The target is the phage gp6-like head-tail connector protein from Carnobacteriaceae.

Target sequence: MNTNDLIAELLPKVKRHLRITWEYQDDEVKDMVEEGMAYFESIAGPCDFEQGLALTLLKDYCRYYWNGSVSFFEENYRHMLLNLQITNAKKRVER

Starting nanobody, numbered sequentially along the chain: QVQLQESGGGLVQPGGSLRLSCSASGSVSSIFAEGWYRQALGKQRELVANIFKSGRIKYIDSVKGRFTISRDNAKNMVYLQMNSLKPEDTAVYFCNARSYSLGGRFGRQEYWGQGTQVTVSS

The predicted pose of the binder on its target:
Amino acid sequence: MNTNDLIAELLPKVKRHLRITWEYQDDEVKDMVEEGMAYFESIAGPCDFEQGLALTLLKDYCRYYWNGSVSFFEENYRHMLLNLQITNAKKRVER
Amino acid sequence: QVQLQESGGGLVQPGGSLRLSCSASGSVSSIFAEGWYRQALGKQRELVANIFKSGRIKYIDSVKGRFTISRDNAKNMVYLQMNSLKPEDTAVYFCNARSYSLGGRFGRQEYWGQGTQVTVSS
């Protein structure tokens, strides 16, 4: 699945998490999702955003971003971000 | 740690064409979005076009159908093909890149070129 298709699959999940029921901001939500994916990959390397911890963190990141609070995200999620880094590092070592 | 350098600006008659180029160097793998902005004399800098790492492309309405943004990942180049130029397109055009730092510090980084002048006049 290419990144653009993945963003399209994530869009309804993020909108539901944020309680966005309208469509006229879909491009703005997609921009936010793609920025969030880049953020987590900069911290933890390649992520599986289709499920699990990376999806949970992405949705919460988008909620902070949408509400103007993204500057607090790292402090509030420090332990979960560490867990993501450890999980992804273990996956890279496995065959 | 990204450096951007624009080229391709100049003087052109209405209806003419120009192709702007933006060379990116440094930590280019961390870039998630690139684009072109412009600033006309006495006006605020405005978005013209964005291209995202995913391939998503956005244009402002006033340039749709006339301008085309593209990227050559092998050369780390972003281009803006500008056709059917109008006097209102006269501005300094800036290349922009957005990234997150590798290694996990918060905050995104934003980089700008020095700008290249585009002048459309008869």

All structures and changes in binding described here were computed, not measured.

## Variant 1: positions 52 and 100

The substitutions were F to R at position 52 in CDR2 and Y to F at position 100 in CDR3. F52 had rested against the target's D31 and E34. Y100 had lain against the target's E35, A38 and Y39 and hydrogen-bonded to E35 and Y61.

With this pair, the binder's predicted hold loosened, and the starting design remained the parent sequence. R52 added a salt bridge to target D31, but the binder's K58 stopped packing there. F100, lacking the hydroxyl, kept its packing and lost its hydrogen bonds. Either substitution could have been responsible.

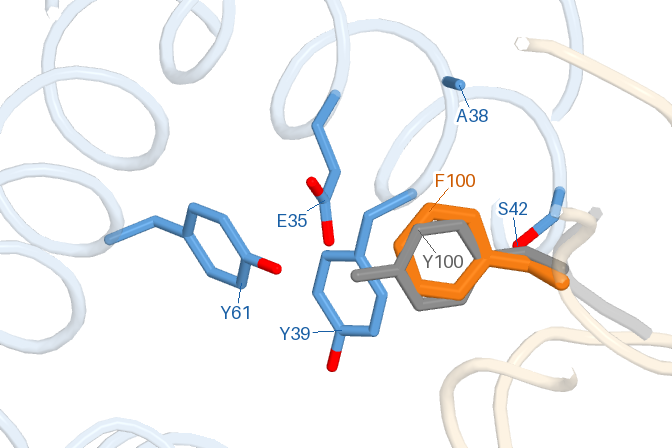
Y to F at position 100 near target E35, Y39 and Y61, with the old side chain gray, the new one orange and target residues blue. Throughout, dashed lines are the polar contacts of just the one model drawn; the discussion ignores those that don't recur across predictions.

## Variant 2: positions 53 and 102

K became T at position 53 in CDR2, and L became I at position 102 in CDR3. K53 had only grazed the target's E34, and L102 its S42.

The model indicated impaired binding, so neither was kept. The new residues made the same marginal contacts, which left the result unexplained.

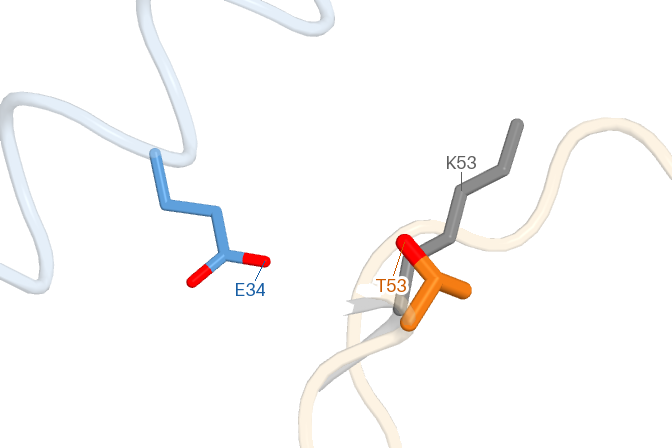
K to T at position 53 beside target E34.

## Variant 3: positions 30 and 101

This variant changed S to I at position 30 in CDR1 and S to P at position 101 in CDR3. S30 had made no lasting contact, while S101 had brushed the target's S42.

The pair was a predicted improvement, and it entered the parent sequence. I30 settled against the target's A38, E41 and S42, plausibly covering helix surface that serine was too small to reach. P101 stayed peripheral but may have stiffened the loop. The binder's R56 gained a hydrogen bond to the backbone of target D27, and its G104 a backbone bond with target S42.

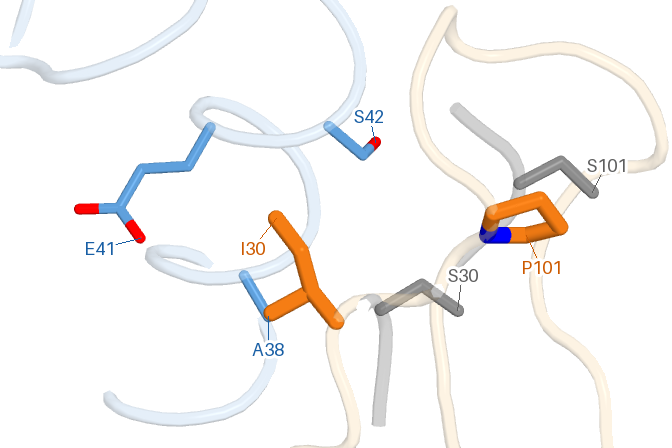
S to I at position 30 and S to P at position 101, with target A38, E41 and S42.

## Variant 4: positions 32 and 56

The substitutions were F to R at position 32 in CDR1 and R to H at position 56 in CDR2. F32 had covered the target's E35 and A38. R56 had formed salt bridges with the target's D31 and E34, leaned on K30 and bonded to the D27 backbone.

Relative to the parent sequence, the variant was predicted to bind far worse, and it was dropped. It could not be placed reliably on the target. Histidine, shorter and mostly neutral, would struggle to replace those salt bridges, while arginine may have been a poor cover for target A38.

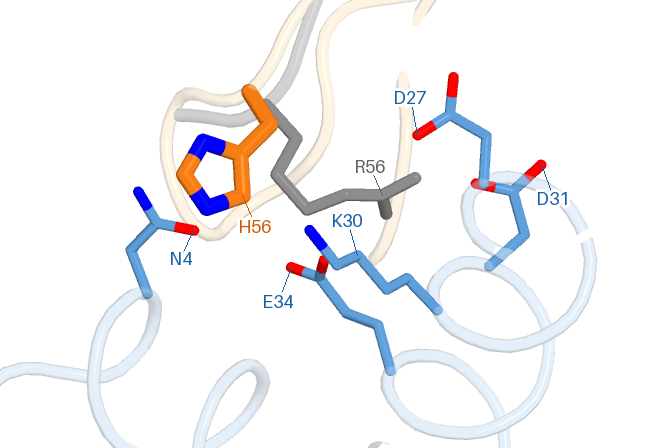
R to H at position 56, overlaid on the parent's pose, near target D27, K30, D31 and E34.

## Variant 5: positions 54 and 100

S became G at position 54 in CDR2, and Y became R at position 100. S54 had touched the target's T3 and hydrogen-bonded to E34 through both backbone and side chain. Y100 had bonded to the target's E35 and Y61 and lain across E35, A38, Y39 and S42.

After these substitutions, the complex was predicted to form much less readily, and the parent sequence stood. No dependable binding mode emerged. Losing the serine hydroxyl, the aromatic ring or both may have undone the fit.

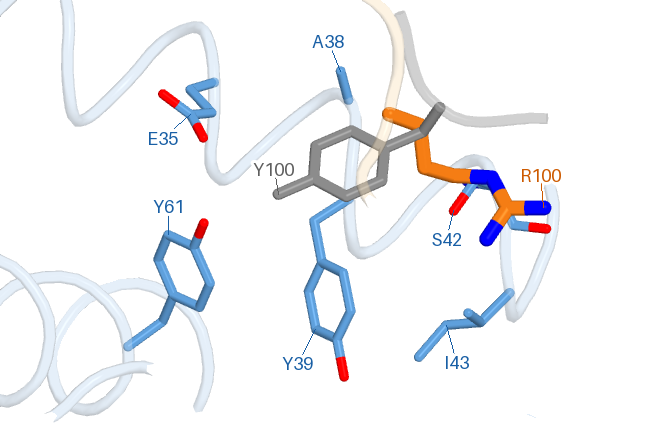
Y to R at position 100, overlaid on the parent's pose, near target E35, A38, Y39 and Y61.

## Variant 6: positions 32 and 104

This variant changed F to Y at position 32 and G to H at position 104 in CDR3. F32 had sat on the target's E35 and A38, and G104 had shared a backbone hydrogen bond with its S42.

The modelled hold loosened, and both were discarded. Y32 added a hydrogen bond to target E35 and the binder's R105 reached target E74, but H104 lost the backbone bond. The binder's K53 also lost a backbone bond to target E34, and K58 its packing against target D31. These losses apparently outweighed the gains.

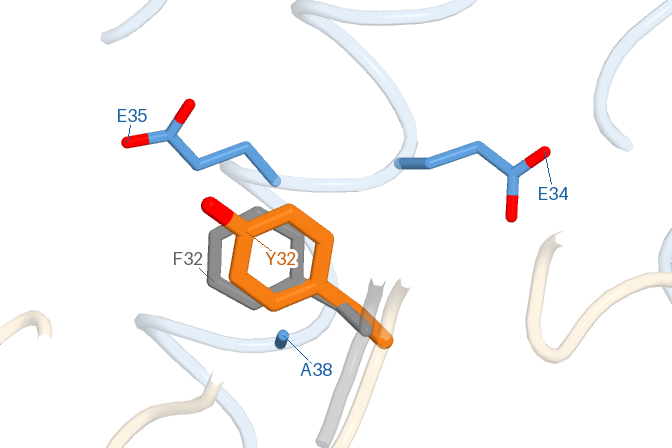
F to Y at position 32 beside target E34, E35 and A38.

## Variant 7: positions 54 and 103

The substitutions were S to V at position 54 and G to D at position 103 in CDR3. S54 had hydrogen-bonded to the target's E34, and G103 to the backbone of its S42.

The model indicated severely impaired binding, so the parent sequence was retained. V54 touched the target's T3 and E34 without hydrogen bonding, and D103 made no lasting contact. The binder's K53, R56 and K58 also lost contacts. Valine offers a carboxylate no side-chain donor, and aspartate may have been repelled by this acidic surface.

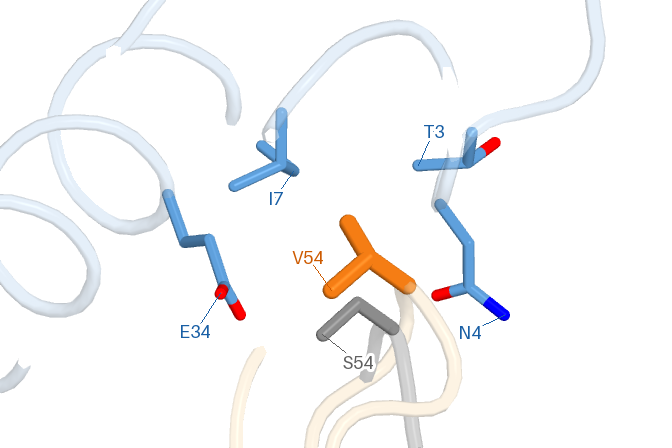
S to V at position 54 near target T3 and E34.

## Variant 8: positions 52 and 104

F became R at position 52, and G became A at position 104. F52 had lain over the target's D31 and E34, while G104 had bonded to its S42 backbone.

This was predicted to be a major setback and was not kept. R52 again formed a salt bridge with target D31 as the binder's K58 lost its packing there, perhaps because the positive side chains competed. A104 gave up the backbone bond for only a glancing contact with target I43.

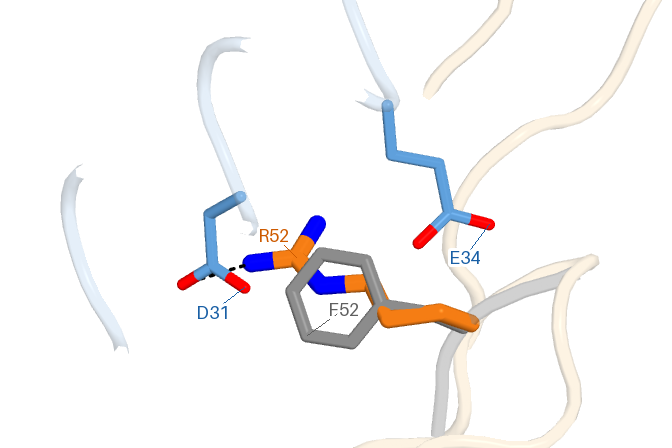
F to R at position 52 beside target D31 and E34.

## Variant 9: positions 30 and 103

This variant changed I to V at position 30 and G to M at position 103. I30 had covered the target's A38, E41 and S42, and G103 had bonded to the S42 backbone.

It was predicted to bind worse than the parent sequence, which stayed in place. Both new residues kept those contacts. However, the binder's Y100 and G104 lost their contacts with target S42, and R56 its bond to target D27, suggesting a small shift in seating.

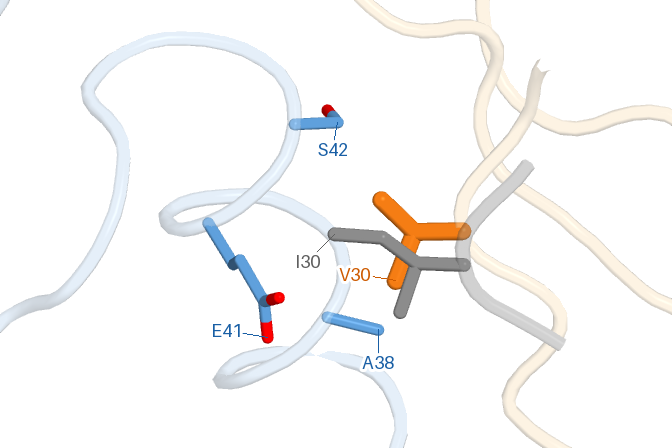
I to V at position 30 against target A38, E41 and S42.

## Variant 10: positions 32 and 52

The substitutions were F to I at position 32 and F to N at position 52. F32 had rested on the target's E35 and A38, and F52 on its D31 and E34.

The complex was predicted to form far less readily, and the variant was dropped. Its placement on the target was uncertain. The smaller side chains presumably could not replace the broad contact that the rings made along the helix.

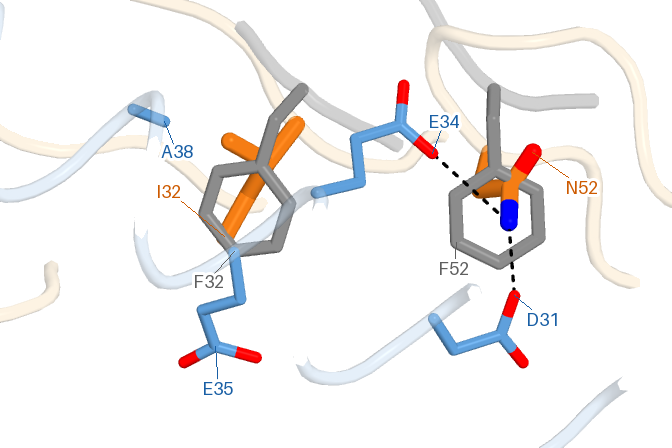
F to I at position 32 and F to N at position 52, with target D31, E34, E35 and A38.

## Variant 11: positions 32 and 54

F became R at position 32, and S became K at position 54. F32 had contacted the target's E35 and A38, and S54 its T3 and E34.

With these substitutions, the predicted hold loosened sharply, and neither was kept. The model found no trustworthy arrangement. Although both positions faced glutamates, positive charge apparently could not make up for lost shape and hydrogen-bond geometry.

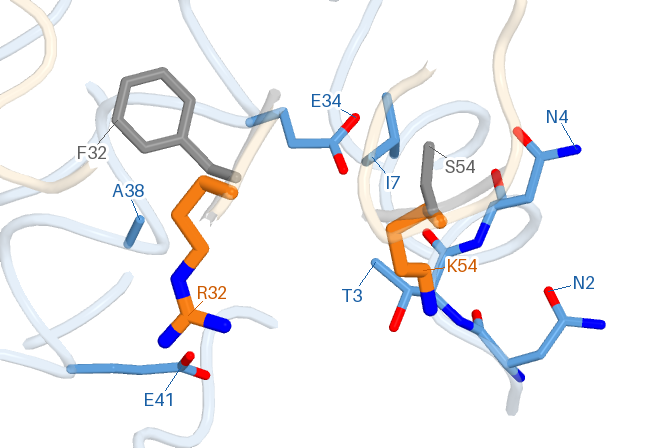
S to K at position 54 and F to R at position 32, overlaid on the parent's pose, near target T3, E34 and A38.

## Variant 12: positions 30 and 32

This variant changed I to E at position 30 and F to Y at position 32. I30 had leaned on the target's A38, E41 and S42, next to F32 on E35 and A38.

The model indicated impaired binding, leaving the parent sequence as it was. Y32 still packed, but E30 fell out of steady contact, plausibly repelled by target E41. Hydrogen bonds from the binder's K53, R56 and Y100 also disappeared.

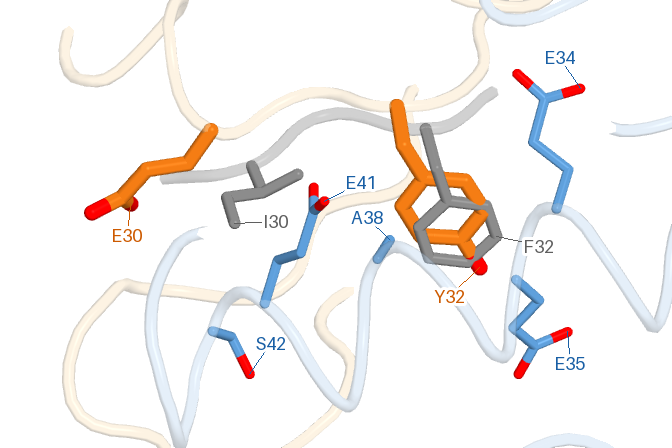
F to Y at position 32 and I to E at position 30, near target E35, A38, E41 and S42.

## Variant 13: positions 100 and 102

The substitutions were Y to F at position 100 and L to I at position 102. Y100 had combined ring packing with hydrogen bonds to the target's E35 and Y61, while L102 had skimmed its S42.

The pair was a predicted improvement and was carried forward. F100 stayed against the target's E35, A38 and Y39, so the hydroxyl appeared dispensable. I102 remained marginal, and the binder's K58 and G104 lost contacts, so the interface did not explain the gain. The result cast suspicion on the partner substitutions in variants 1 and 2, although those had a different parent.

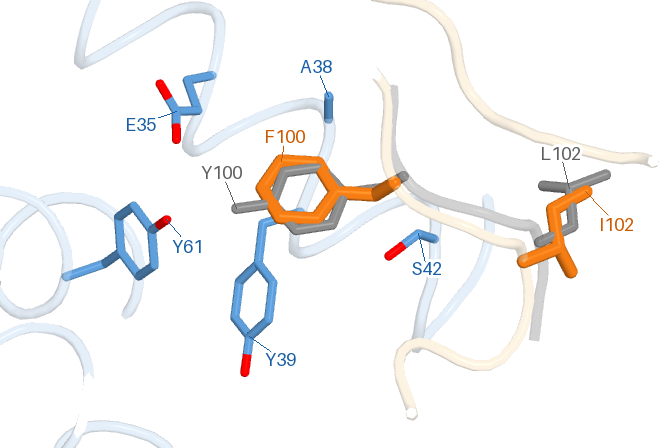
Y to F at position 100 and L to I at position 102, near target E35, Y39, S42 and Y61.

## Variant 14: positions 52 and 104

F became R at position 52, and G became F at position 104. F52 had covered the target's D31 and E34, and G104 had by now only faint contact with its S42, I43 and E74.

Relative to the parent sequence, the variant was expected to bind worse, and it was set aside. R52 formed its salt bridge to target D31, and F104 reached the target's I43, E74, L82 and Q85. Since every variant with R52 had fared worse, losing that ring may have masked useful packing at position 104.

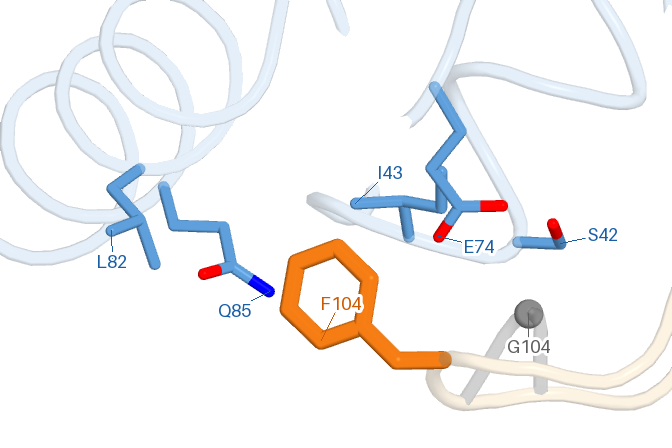
G to F at position 104 near target I43, E74, L82 and Q85.

## Variant 15: positions 54 and 101

This variant changed S to H at position 54 and P to K at position 101. S54 had touched the target's T3 and bonded to E34, while P101 had grazed its S42.

The modelled complex formed much less readily, and both were discarded. H54 kept the bonds to target E34 and extended to M37, A38 and E41, while K101 made no lasting contact. Despite new contacts from the binder's R56 and F106, its I30 and F32 both left target A38. The bulky histidine may have displaced them, or losing proline may have altered CDR3.

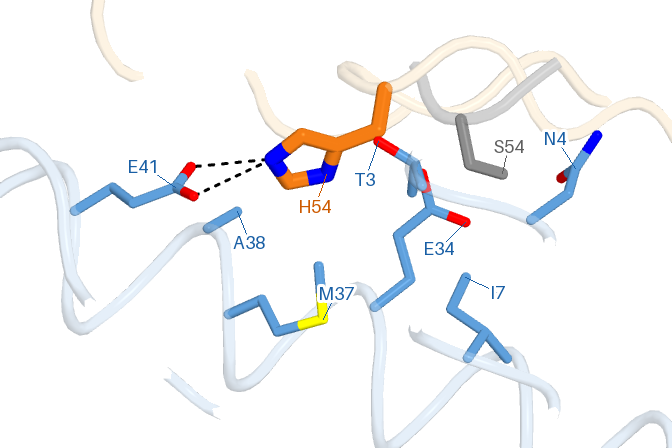
S to H at position 54 near target T3, E34, M37, A38 and E41.

## Variant 16: positions 53 and 105

The substitutions were K to T at position 53 and R to G at position 105 in CDR3. In this parent, K53 had formed a salt bridge with the target's E41, whereas R105 had no stable partner.

The predicted hold loosened, and the parent sequence stood. T53 only brushed target E34, and G105 target E74. The lost salt bridge was the most evident cost.

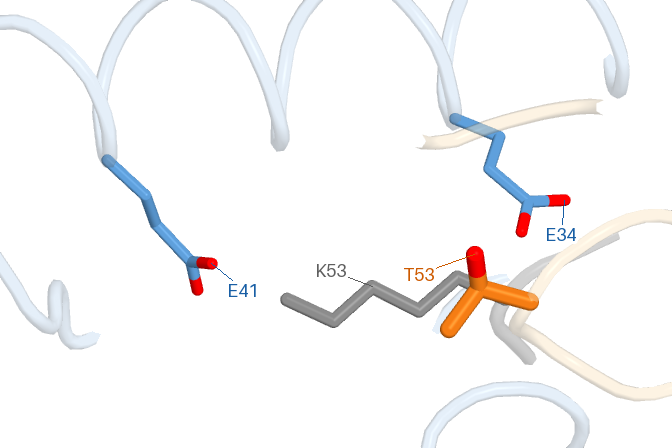
K to T at position 53 with target E34 and E41.

## Variant 17: positions 104 and 105

G became F at position 104, and R became G at position 105. G104 had skimmed the target's S42, I43 and E74, and R105 had made no steady contact.

The model indicated improved binding, and both joined the parent sequence. F104 nestled among the target's I43, E74, R78, L81, L82 and Q85. The G105 backbone hydrogen-bonded to target E74, and the binder's I102 closed onto target S42. The ring plausibly buried a hydrophobic patch while glycine let the loop adapt, though neither was tested alone.

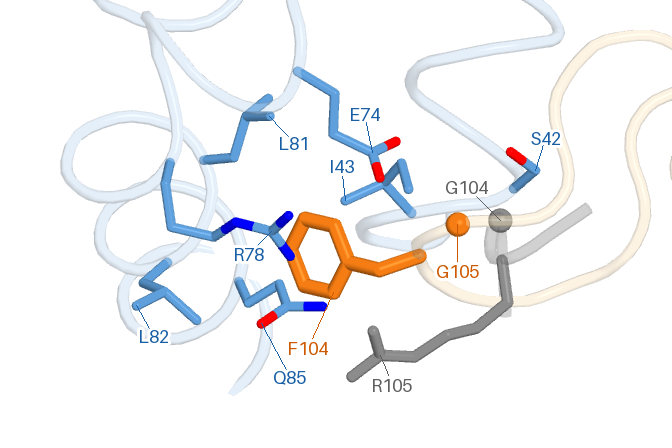
G to F at position 104 and R to G at position 105, near target I43, E74, R78, L81 and L82.

## Variant 18: positions 30 and 104

This variant changed I to N at position 30 and F to L at position 104. I30 had covered the target's A38, E41 and S42, and F104 the patch around its I43, L81 and L82.

The pair was a predicted setback and was not kept. N30 retained only light contact and L104 nothing steady, while the binder's K53, I102 and G105 lost interactions. Asparagine was perhaps too polar for its site, and leucine too short or the wrong shape.

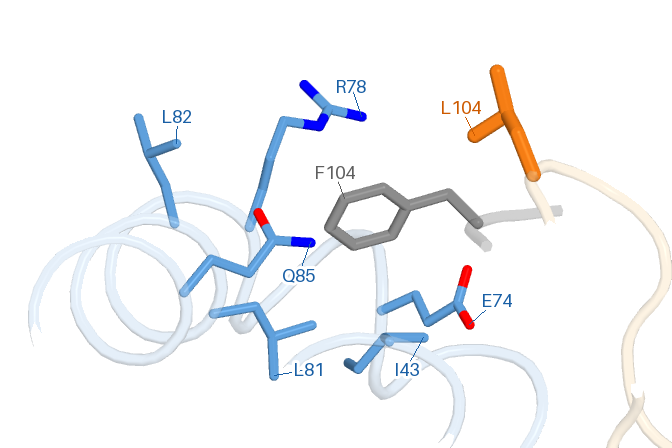
F to L at position 104 near target I43, L81 and L82.

## Variant 19: positions 101 and 104

The substitutions were P to R at position 101 and F to R at position 104. P101 had brushed the target's S42, and F104 had occupied the patch around its I43, L81 and L82.

The variant was predicted to bind worse than the parent sequence and was dropped. R101 remained peripheral and R104 left the patch, where a positive charge near leucines and target R78 would plausibly be unwelcome. The binder's I102 and G105 lost their contacts, while its F106 met the target's Y39, Y61 and V70, suggesting a rearranged loop.

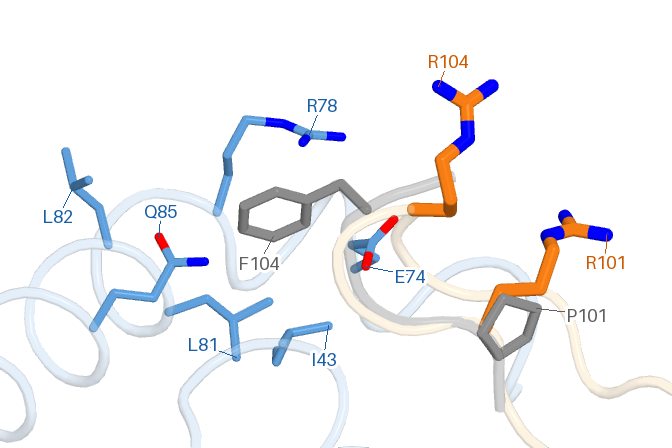
F to R at position 104 and P to R at position 101, with target I43, R78, L81 and L82.

## The final design and the target's preferences

Variant 17 was the best overall, with a confidently modelled interface and far better predicted binding than the starting design. It carried I30, F100, P101, I102, F104 and G105.

Final sequence: QVQLQESGGGLVQPGGSLRLSCSASGSVSIIFAEGWYRQALGKQRELVANIFKSGRIKYIDSVKGRFTISRDNAKNMVYLQMNSLKPEDTAVYFCNARSFPIGFGFGRQEYWGQGTQVTVSS

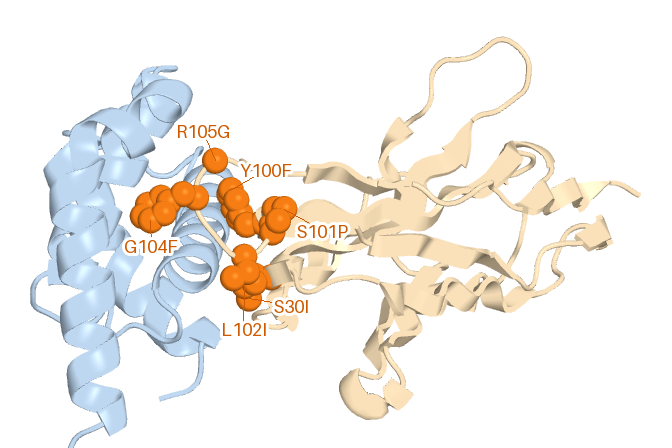
The final complex, with the target pale blue, the binder pale orange and the side chains that differ from the start as orange spheres.

The predictions favored hydrophobic cover along the target's acidic helix, from the binder's I30 over A38, E41 and S42, F32 over E35 and A38, F52 over D31 and E34, and F100 over E35, A38 and Y39. Around these, they favored the small hydrogen-bonding S54 at target E34 and retained positive side chains: K53 facing target E41, R56 facing D31 and E34, K58 facing D31, and R108 facing E35.

In CDR3, they favored an aromatic ring at position 104 for the target's I43, L81 and L82 patch. It was flanked by G103 and G105, whose backbones bonded to target S42 and E74, and accompanied by P101 and I102.

The predictions disfavored trading interface rings for arginine, even beside acidic residues. They also disfavored replacing S54, K53 or R56, putting smaller or polar residues at position 30, and adding acids at positions 30 or 103. Because every substitution was tested in a pair, these preferences for single positions remain inferences.